# Mutating a nanobody against a Marivirga lumbricoides sorting domain protein

The target was the secretion system C-terminal sorting domain-containing protein of Marivirga lumbricoides, possibly just one domain of it.

Target sequence: MNKKCFFIPLVFFFILLSCKEEEVTQDIEAILSEIKVYPNPATEVIYFKLENRLEEAISFEIIDVSGKTELSGQVSFKNSEEQSIEIGHLKGGLYLIYFKLDNAETVKQIIKDDL

Starting nanobody (VHH) sequence: DVQLVESGGGLVQAGGSLRVSCAASGRSISDYAMGWFRQAPGKEREFVAAISKSDGVTYYADSVKGRFTISRDSAKNTVYLQMNSLKPEDTAVYYCAAASDTRGFRPYSESGYDYWGQGTQVTVSS

Predicted complex (target, then binder):
């Protein structure tokens, strides 16, 4: 009888590949999720706050409901827990704010008020 | 008052890199938010990049994000725009601008800036 372990190694290899999830680095996604954005609703200024110290600058995009990017840039919390973003020129409405660092991403929502 | 002088413009091939500089005199650039604008032939001047007074926030036009980096060197009283992966559509006169400390700084608007340089030409050939 053929004692071919080819089928068993393939299945075993697939199972091992599917289970190879290692987190040996800082959990950047968890850190990004801690970013606070306020006030909500906002008129002239929003603040990004992150209490956890992070040396790298974080990419951000502010996107309207149509998918148009209205503001994009980077924010650094290296020397301050809080940074301000001027938004007074944006139309009133709902906006999504994407924060990205490395391969991690999080999204926050704000309402821009024209008052 | 602050006076702003741009330099470092020139001719570069598409895909190449160039750094333009904005040297300030009269006042320290640490007192200002700083911006870069550009004007291509036959077009309105448009926002490129800005850096907050604290250096904690940088802003980019969608057309340049991921390719351009604004930075400040307070010791040299100079603001830089590092331009990578240049495209022919980046061809323009690049202007440096400074915003006085005001509440409601508006990085994308020309009216938010009180002081302007005379510009430096960047030409990207295919």
């Amino acid at each position: 009888m053929n004692k071919k372990c080819f089928f068993i190694p393939l299945v075993f290899f697939f199972i091992l590949l599917s289970c190879k999830e290692e987190e040996v680095t800082q959990d950047i996604e968890a850190i990004l999720s801690e970013i606070k954005v306020y006030p909500n609703p906002a008129t002239e200024v929003i603040y990004f706050k992150l209490e956890n110290r992070l040396e790298e600058a974080i990419s951000f995009e502010i996107i309207d409901v149509s998918g148009k990017t209205e503001l994009s840039g980077q924010v650094s919390f290296k020397n301050s827990e809080e940074q301000s973003i001027e938004i007074g020129h944006l139309k009133g409405g709902l906006y999504l704010i994407y924060f990205k660092l490395d391969n991690a991403e999080t999204v926050k929502q704000i309402i821009k008020d024209d008052l | 008052d602050v006076q702003l002088v741009e330099s470092g413009g020139g001719l570069v091939q598409a895909g190449g890199s160039l750094r333009v500089s904005c040297a300030a005199s009269g006042r320290s650039i640490s007192d200002y938010a700083m911006g870069w604008f550009r004007q291509a032939p036959g077009k309105e001047r448009e926002f490129v990049a800005a850096i907050s007074k604290s250096d904690g926030v940088t802003y980019y036009a969608d057309s340049v994000k991921g390719r351009f980096t604004i930075s400040r060197d307070s010791a040299k009283n100079t603001v830089y725009l590092q331009m990578n992966s240049l495209k022919p559509e980046d061809t323009a006169v690049y202007y440096c601008a400074a915003a006085s400390d005001t509440r409601g700084f508006r990085p994308y608007s020309e009216s938010g800036y009180d002081y302007w340089g005379q510009g430096t030409q960047v030409t990207v050939s295919s």

The site consisted mainly of target strand residues Phe60, Glu61, Leu71 to Ser76 and Gln83 to Glu86, with Thr69, Asn79 and His89 in loops. Numbering is sequential along each chain, with no antibody scheme.

The starting binder paired with the target like an extra β-strand: Gly56 and Thr58 in CDR2 and framework Tyr60 made backbone hydrogen bonds with target Ser76, Gln74 and Ser72, respectively. Binder Val57 and Tyr59 lay against target Phe60 and Ile85. Binder Ser54 hydrogen-bonded to target Gln83, Lys65 formed a salt bridge with target Glu61, and Tyr108 in CDR3 rested on target Leu71.

None of these nanobodies was made or assayed; all structures and binding effects were computed.

## 1. Positions 54 and 56

With aspartate in place of Ser54 and serine in place of Gly56, both in CDR2, computed binding went up. Position 54 lost its hydrogen bond to target Gln83, but Ser56 hydrogen-bonded to that glutamine and packed against it, while keeping the backbone pairing. Some CDR3 contacts shifted too. The serine may have supplied the gain, though neither mutation was tried alone. This mutant became the working design.

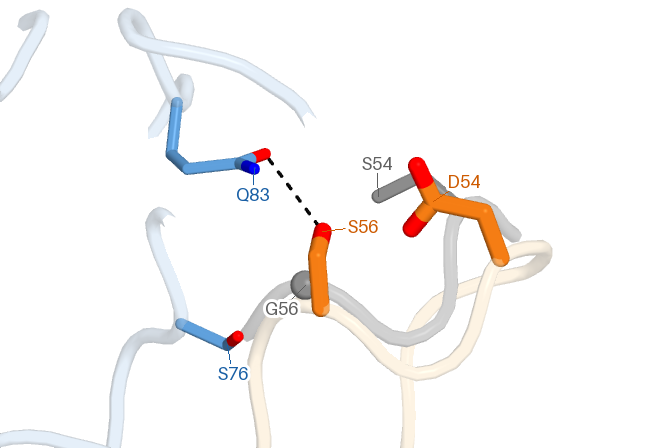
Serine in place of Gly56 and aspartate in place of Ser54, with old side chains gray, new ones orange, and target Ser76 and Gln83 blue. Each close-up shows one of several predicted models, with close polar atoms joined by dashes; the text goes by what most predictions agree on, which may be fewer bonds.

## 2. Position 106

Asparagine in place of Arg106, in CDR3, raised computed binding. The arginine had only grazed target Glu86, whereas the asparagine settled against target His89. The backbone of binder Gly104 gained a hydrogen bond to target Glu86, although binder Pro107 and Tyr108 gave up some packing. A shorter, neutral side chain probably let the loop sit better. The mutation was kept.

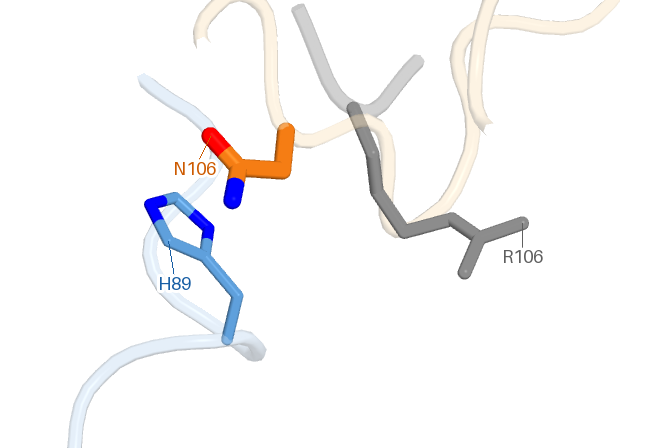
Asparagine in place of Arg106, with target His89.

## 3. Positions 56 and 106

This mutant had glycine in place of Ser56 and tyrosine in place of Asn106, and computed binding went down. Gly56 still paired with target Ser76 but had no side chain to engage target Gln83. Tyr106 reached target Leu71 as well as His89, so the lost glutamine contacts were a plausible, unproven cause. Neither mutation was retained.

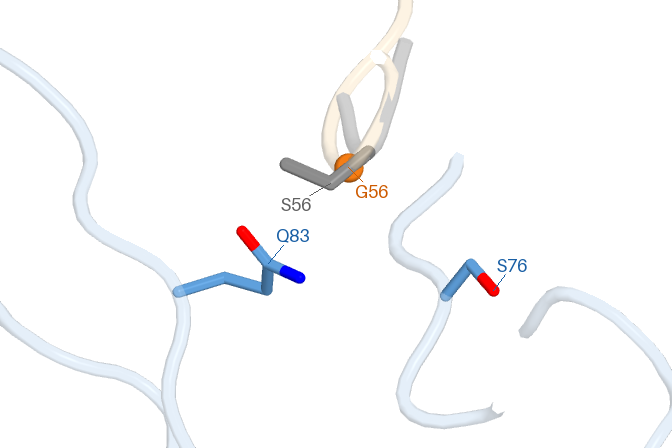
Glycine in place of Ser56, with target Ser76 and Gln83.

## 4. Positions 58 and 104

Histidine in place of Thr58 and lysine in place of Gly104 sent computed binding sharply down. His58 preserved the backbone pairing with target Gln74 but lacked the extra hydrogen bond from threonine's hydroxyl. Position 104 lost its bond to target Glu86, and binder Tyr59 came off target Phe60. Either mutation could have been responsible, and both were dropped.

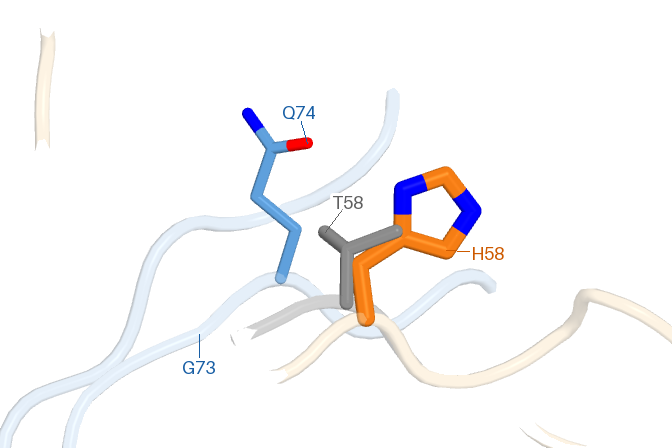
Histidine in place of Thr58, with target Gly73 and Gln74.

## 5. Position 54

With asparagine in place of Asp54, computed binding rose. The aspartate had hardly reached target Gln83, while the asparagine hydrogen-bonded to it. The two side chains are similar in size, but an amide can donate as well as accept hydrogen bonds, which likely suited the glutamine. This became the working design.

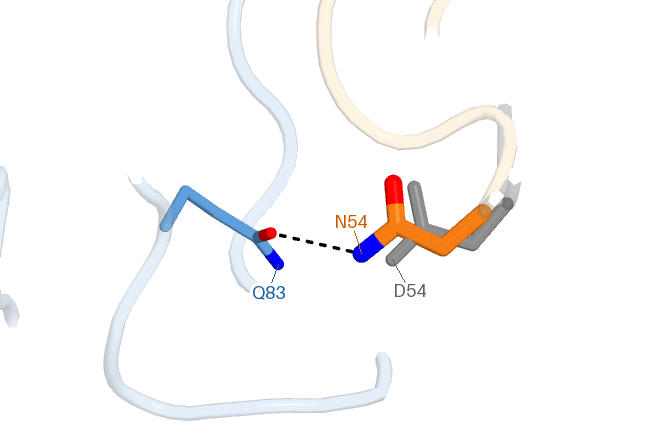
Asparagine in place of Asp54, with target Gln83.

## 6. Positions 29, 56 and 108

The mutant combined leucine in place of Ile29, aspartate in place of Ser56 and glycine in place of Tyr108. Computed binding went up. Asp56 kept the serine's contacts and added packing against target Ser76. Removing the tyrosine cost its contacts with target Leu71 and Ser72, but binder Pro107 took over the leucine. Position 29, in CDR1, had no lasting target contact before or after. The separate effects were unresolved, and all three mutations were carried forward.

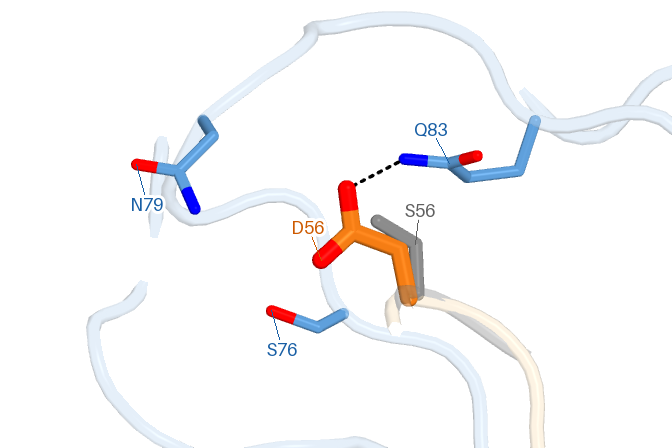
Aspartate in place of Ser56, with target Ser76, Asn79 and Gln83.

## 7. Positions 56 and 104

When arginine was put in place of both Asp56 and Gly104, computed binding fell steeply. The binder could not be placed reliably, leaving its new contacts unknown. The original residues had bonded to target Ser76, Gln83 and Glu86, and long cationic side chains may not have fitted there. The working design stood.

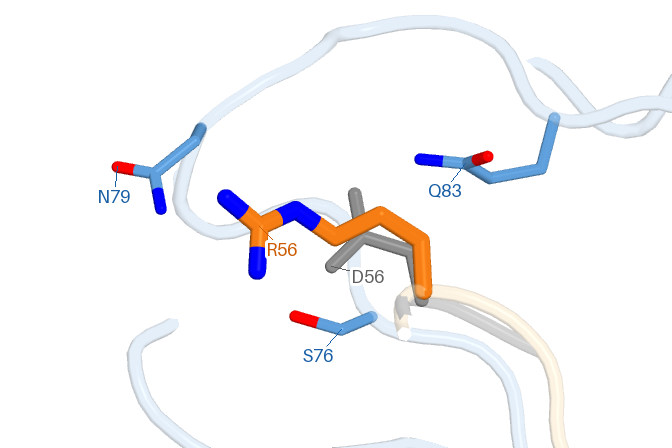
Arginine in place of Asp56, with target Ser76, Asn79 and Gln83.

## 8. Positions 59, 104 and 105

Glutamine in place of Tyr59, tyrosine in place of Gly104 and threonine in place of Phe105 took computed binding far down. Tyr59 had covered target Phe60 and Leu71, and the other two had met target Glu86. No dependable structure emerged, so lost aromatic packing and crowding at 104 remained conjectures. The mutant was discarded.

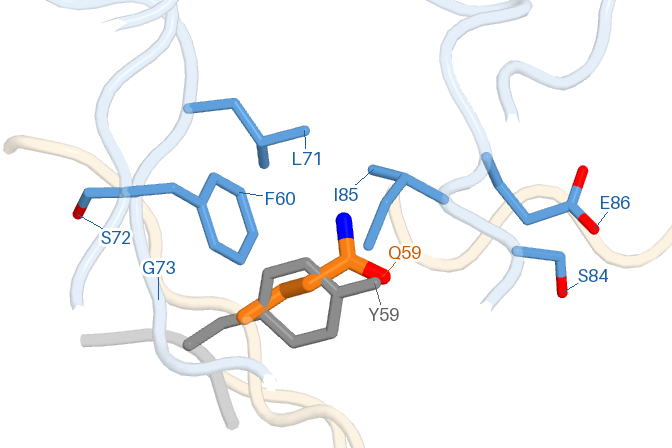
Glutamine in place of Tyr59, with target residues including Phe60, Leu71 and Ile85.

## 9. Position 105

Histidine in place of Phe105 left computed binding about level. Phenylalanine had leaned on target Glu86 and histidine only brushed it, suggesting that this packing contributed little. The working design kept Phe105.

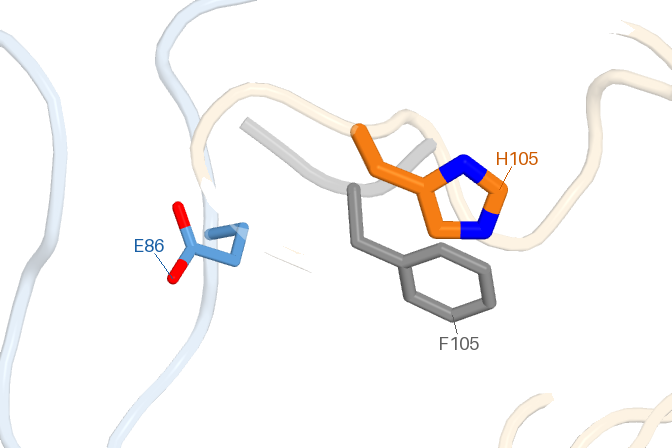
Histidine in place of Phe105, with target Glu86.

## 10. Positions 59 and 105

With tryptophan in place of Tyr59 and arginine in place of Phe105, computed binding dropped a long way. Tryptophan merely skimmed target Phe60 and Leu71, where tyrosine had packed, and binder Pro107 lost the leucine too. Arg105 scarcely met target Glu86 despite their opposite charges. The larger ring may have fitted poorly, although the arginine could have shared the blame. Neither was kept.

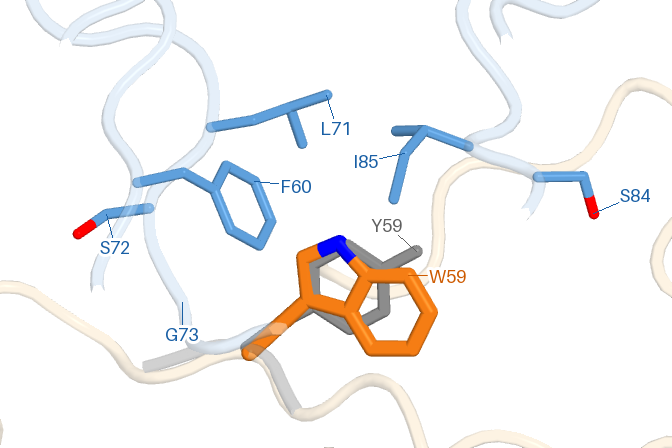
Tryptophan in place of Tyr59, with target residues including Phe60, Leu71 and Ile85.

## 11. Positions 56, 57 and 103

This mutant carried leucine in place of Asp56, tryptophan in place of Val57 and asparagine in place of Arg103. Computed binding went down heavily, and the bound arrangement was uncertain. Leucine could not reproduce aspartate's side-chain hydrogen bond to target Gln83, and tryptophan may have overfilled valine's place against target Phe60, Gln83 and Ile85. Arg103 had made only glancing contact with target Glu86. All three were set aside.

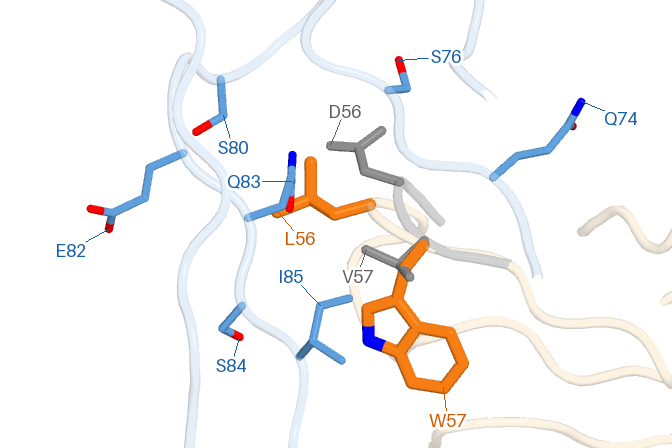
Tryptophan in place of Val57 and leucine in place of Asp56, overlaid on the earlier design's pose, with target residues including Ser76, Gln83 and Ile85.

## 12. Position 102

Lysine in place of Thr102, in CDR3, lowered computed binding. Threonine had lightly touched target Glu86, and lysine found no stable partner. Binder Gly104 lost its hydrogen bond to that glutamate, while binder Asp62 came near the like-charged target Glu61. The harm therefore appeared indirect, and Thr102 stayed.

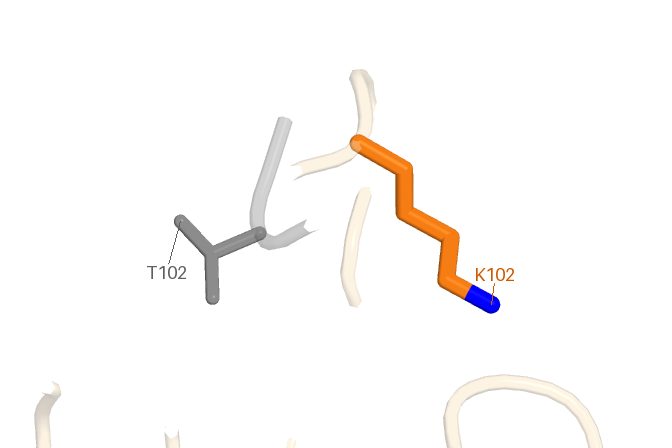
Lysine in place of Thr102, with no target residue near enough to draw.

## 13. Position 111

With glutamate in place of Ser111, computed binding was essentially unchanged. Neither residue at this CDR3 position made a persistent target contact, which probably explained the tolerance for added charge. The mutation was not adopted.

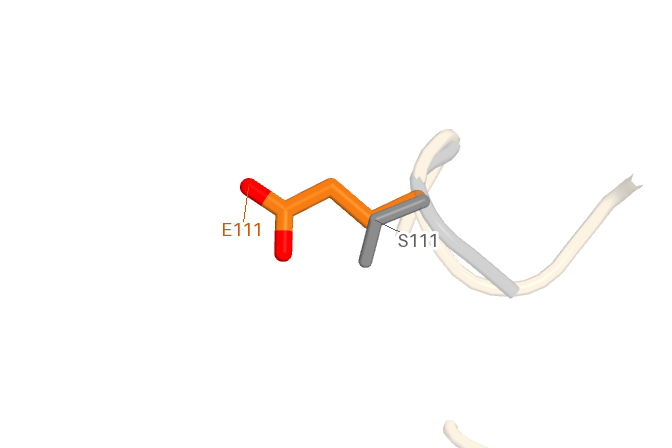
Glutamate in place of Ser111, with no target residue within drawing range.

## 14. Position 59

Proline in place of Tyr59 brought computed binding down sharply. Proline still met target Leu71 but no longer Phe60. The salt bridge from binder Lys65 to target Glu61 disappeared, as did the contact of binder Pro107 with target Leu71. Both the missing aromatic ring and proline's constrained backbone may have mattered. Tyr59 remained.

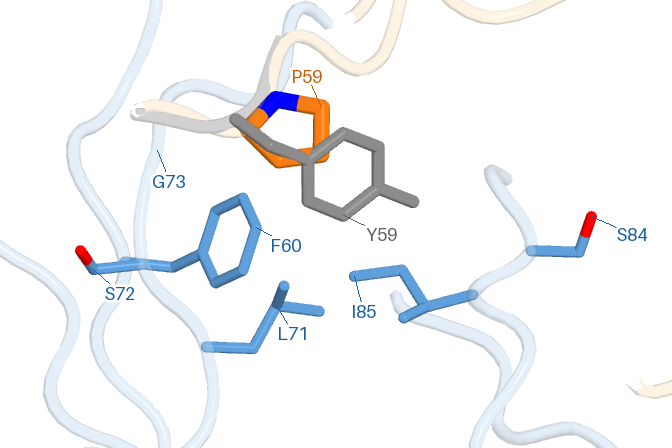
Proline in place of Tyr59, with target residues including Phe60, Leu71 and Ser72.

## 15. Positions 54, 56 and 106

Glycine in place of Asn54, glutamine in place of Asp56 and leucine in place of Asn106 produced a large fall in computed binding. The mutations replaced both side chains that hydrogen-bonded to target Gln83, along with the one against target His89. The modelled complex was too uncertain to show which loss mattered, and the working design was unchanged.

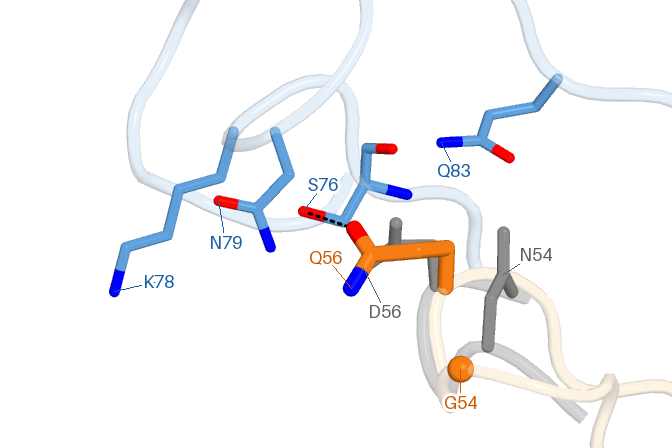
Glutamine in place of Asp56 and glycine in place of Asn54, with target Ser76, Lys78, Asn79 and Gln83.

## 16. Position 106

Leucine in place of Asn106 was then tried alone, and computed binding went far down, again without a trustworthy pose. This mutation could thus have accounted for the previous result, though that did not clear the other two. Leucine is close to asparagine in shape, so polarity seemed important beside target His89. Asn106 was retained.

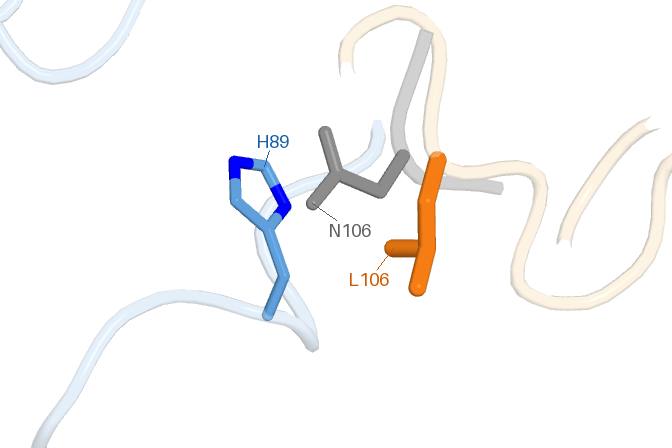
Leucine in place of Asn106, with target His89.

## 17. Positions 57 and 106

With proline in place of Val57 and lysine in place of Asn106, computed binding decreased greatly. Pro57 kept target Ile85 but exchanged target Phe60 and Gln83 for Val75. Binder Asn54 and Asp56 lost their hydrogen bonds to target Gln83, and Asp56 now bonded to the backbone of target Ser76 through its side chain instead of its main chain. Lys106 still lay against target His89. This pattern suggested that proline distorted CDR2, without excluding a cost from lysine. Neither mutation was kept.

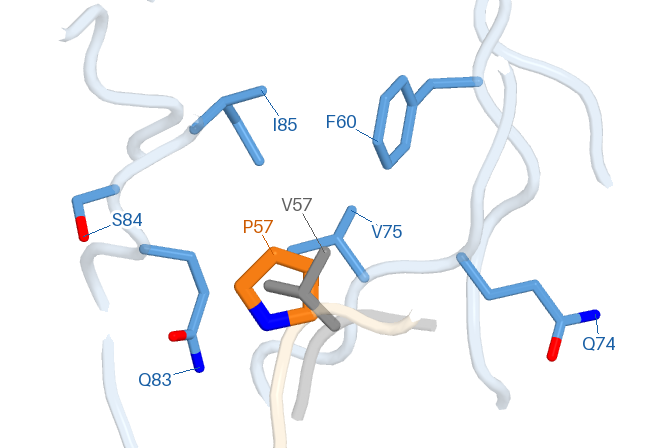
Proline in place of Val57, with target residues including Phe60, Val75, Gln83 and Ile85.

## The final design

Mutant 6 was the best overall, with computed binding far above the start and a confidently predicted interface. It differed from the starting nanobody by carrying Leu29, Asn54, Asp56, Asn106 and Gly108.

Final sequence: DVQLVESGGGLVQAGGSLRVSCAASGRSLSDYAMGWFRQAPGKEREFVAAISKNDDVTYYADSVKGRFTISRDSAKNTVYLQMNSLKPEDTAVYYCAAASDTRGFNPGSESGYDYWGQGTQVTVSS

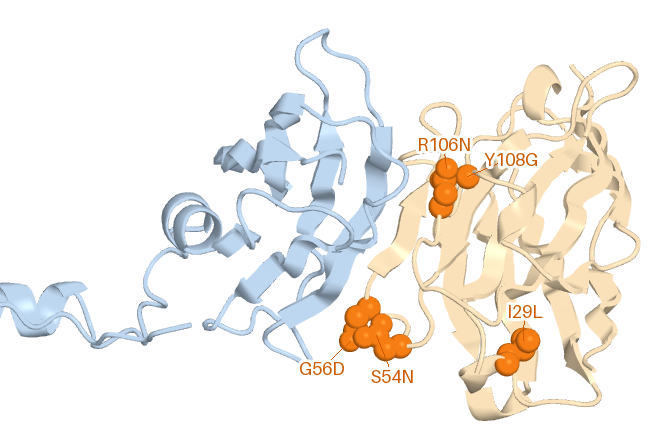
The whole final complex, with the target pale blue, the binder pale orange and side chains that differ from the start as orange spheres.

## What this target wants from a binder

The predictions favored backbone pairing of binder positions 56, 58 and 60 with target Ser76, Gln74 and Ser72. Short polar side chains, Asn54 and Asp56, suited target Gln83. Compact, hydrophobic Val57 and aromatic Tyr59 covered target Phe60, Leu71 and Ile85, supported by the hydroxyl of binder Thr58 and the salt bridge from binder Lys65 to target Glu61.

In CDR3, they favored glycine at 104, bonding through its backbone to target Glu86, a small amide at 106 beside target His89, and Pro107 against target Leu71. Histidine at 105 and glutamate at 111 were tolerated, and the best design did without a ring at 108.

The clearest changes to avoid, each lowering computed binding alone, were proline at 59, leucine at 106 and, less severely, lysine at 102. The predictions also disfavored larger side chains at 56 and 104, tryptophan or proline at 57, histidine at 58, and glutamine or tryptophan at 59, although that evidence came only from combined mutations.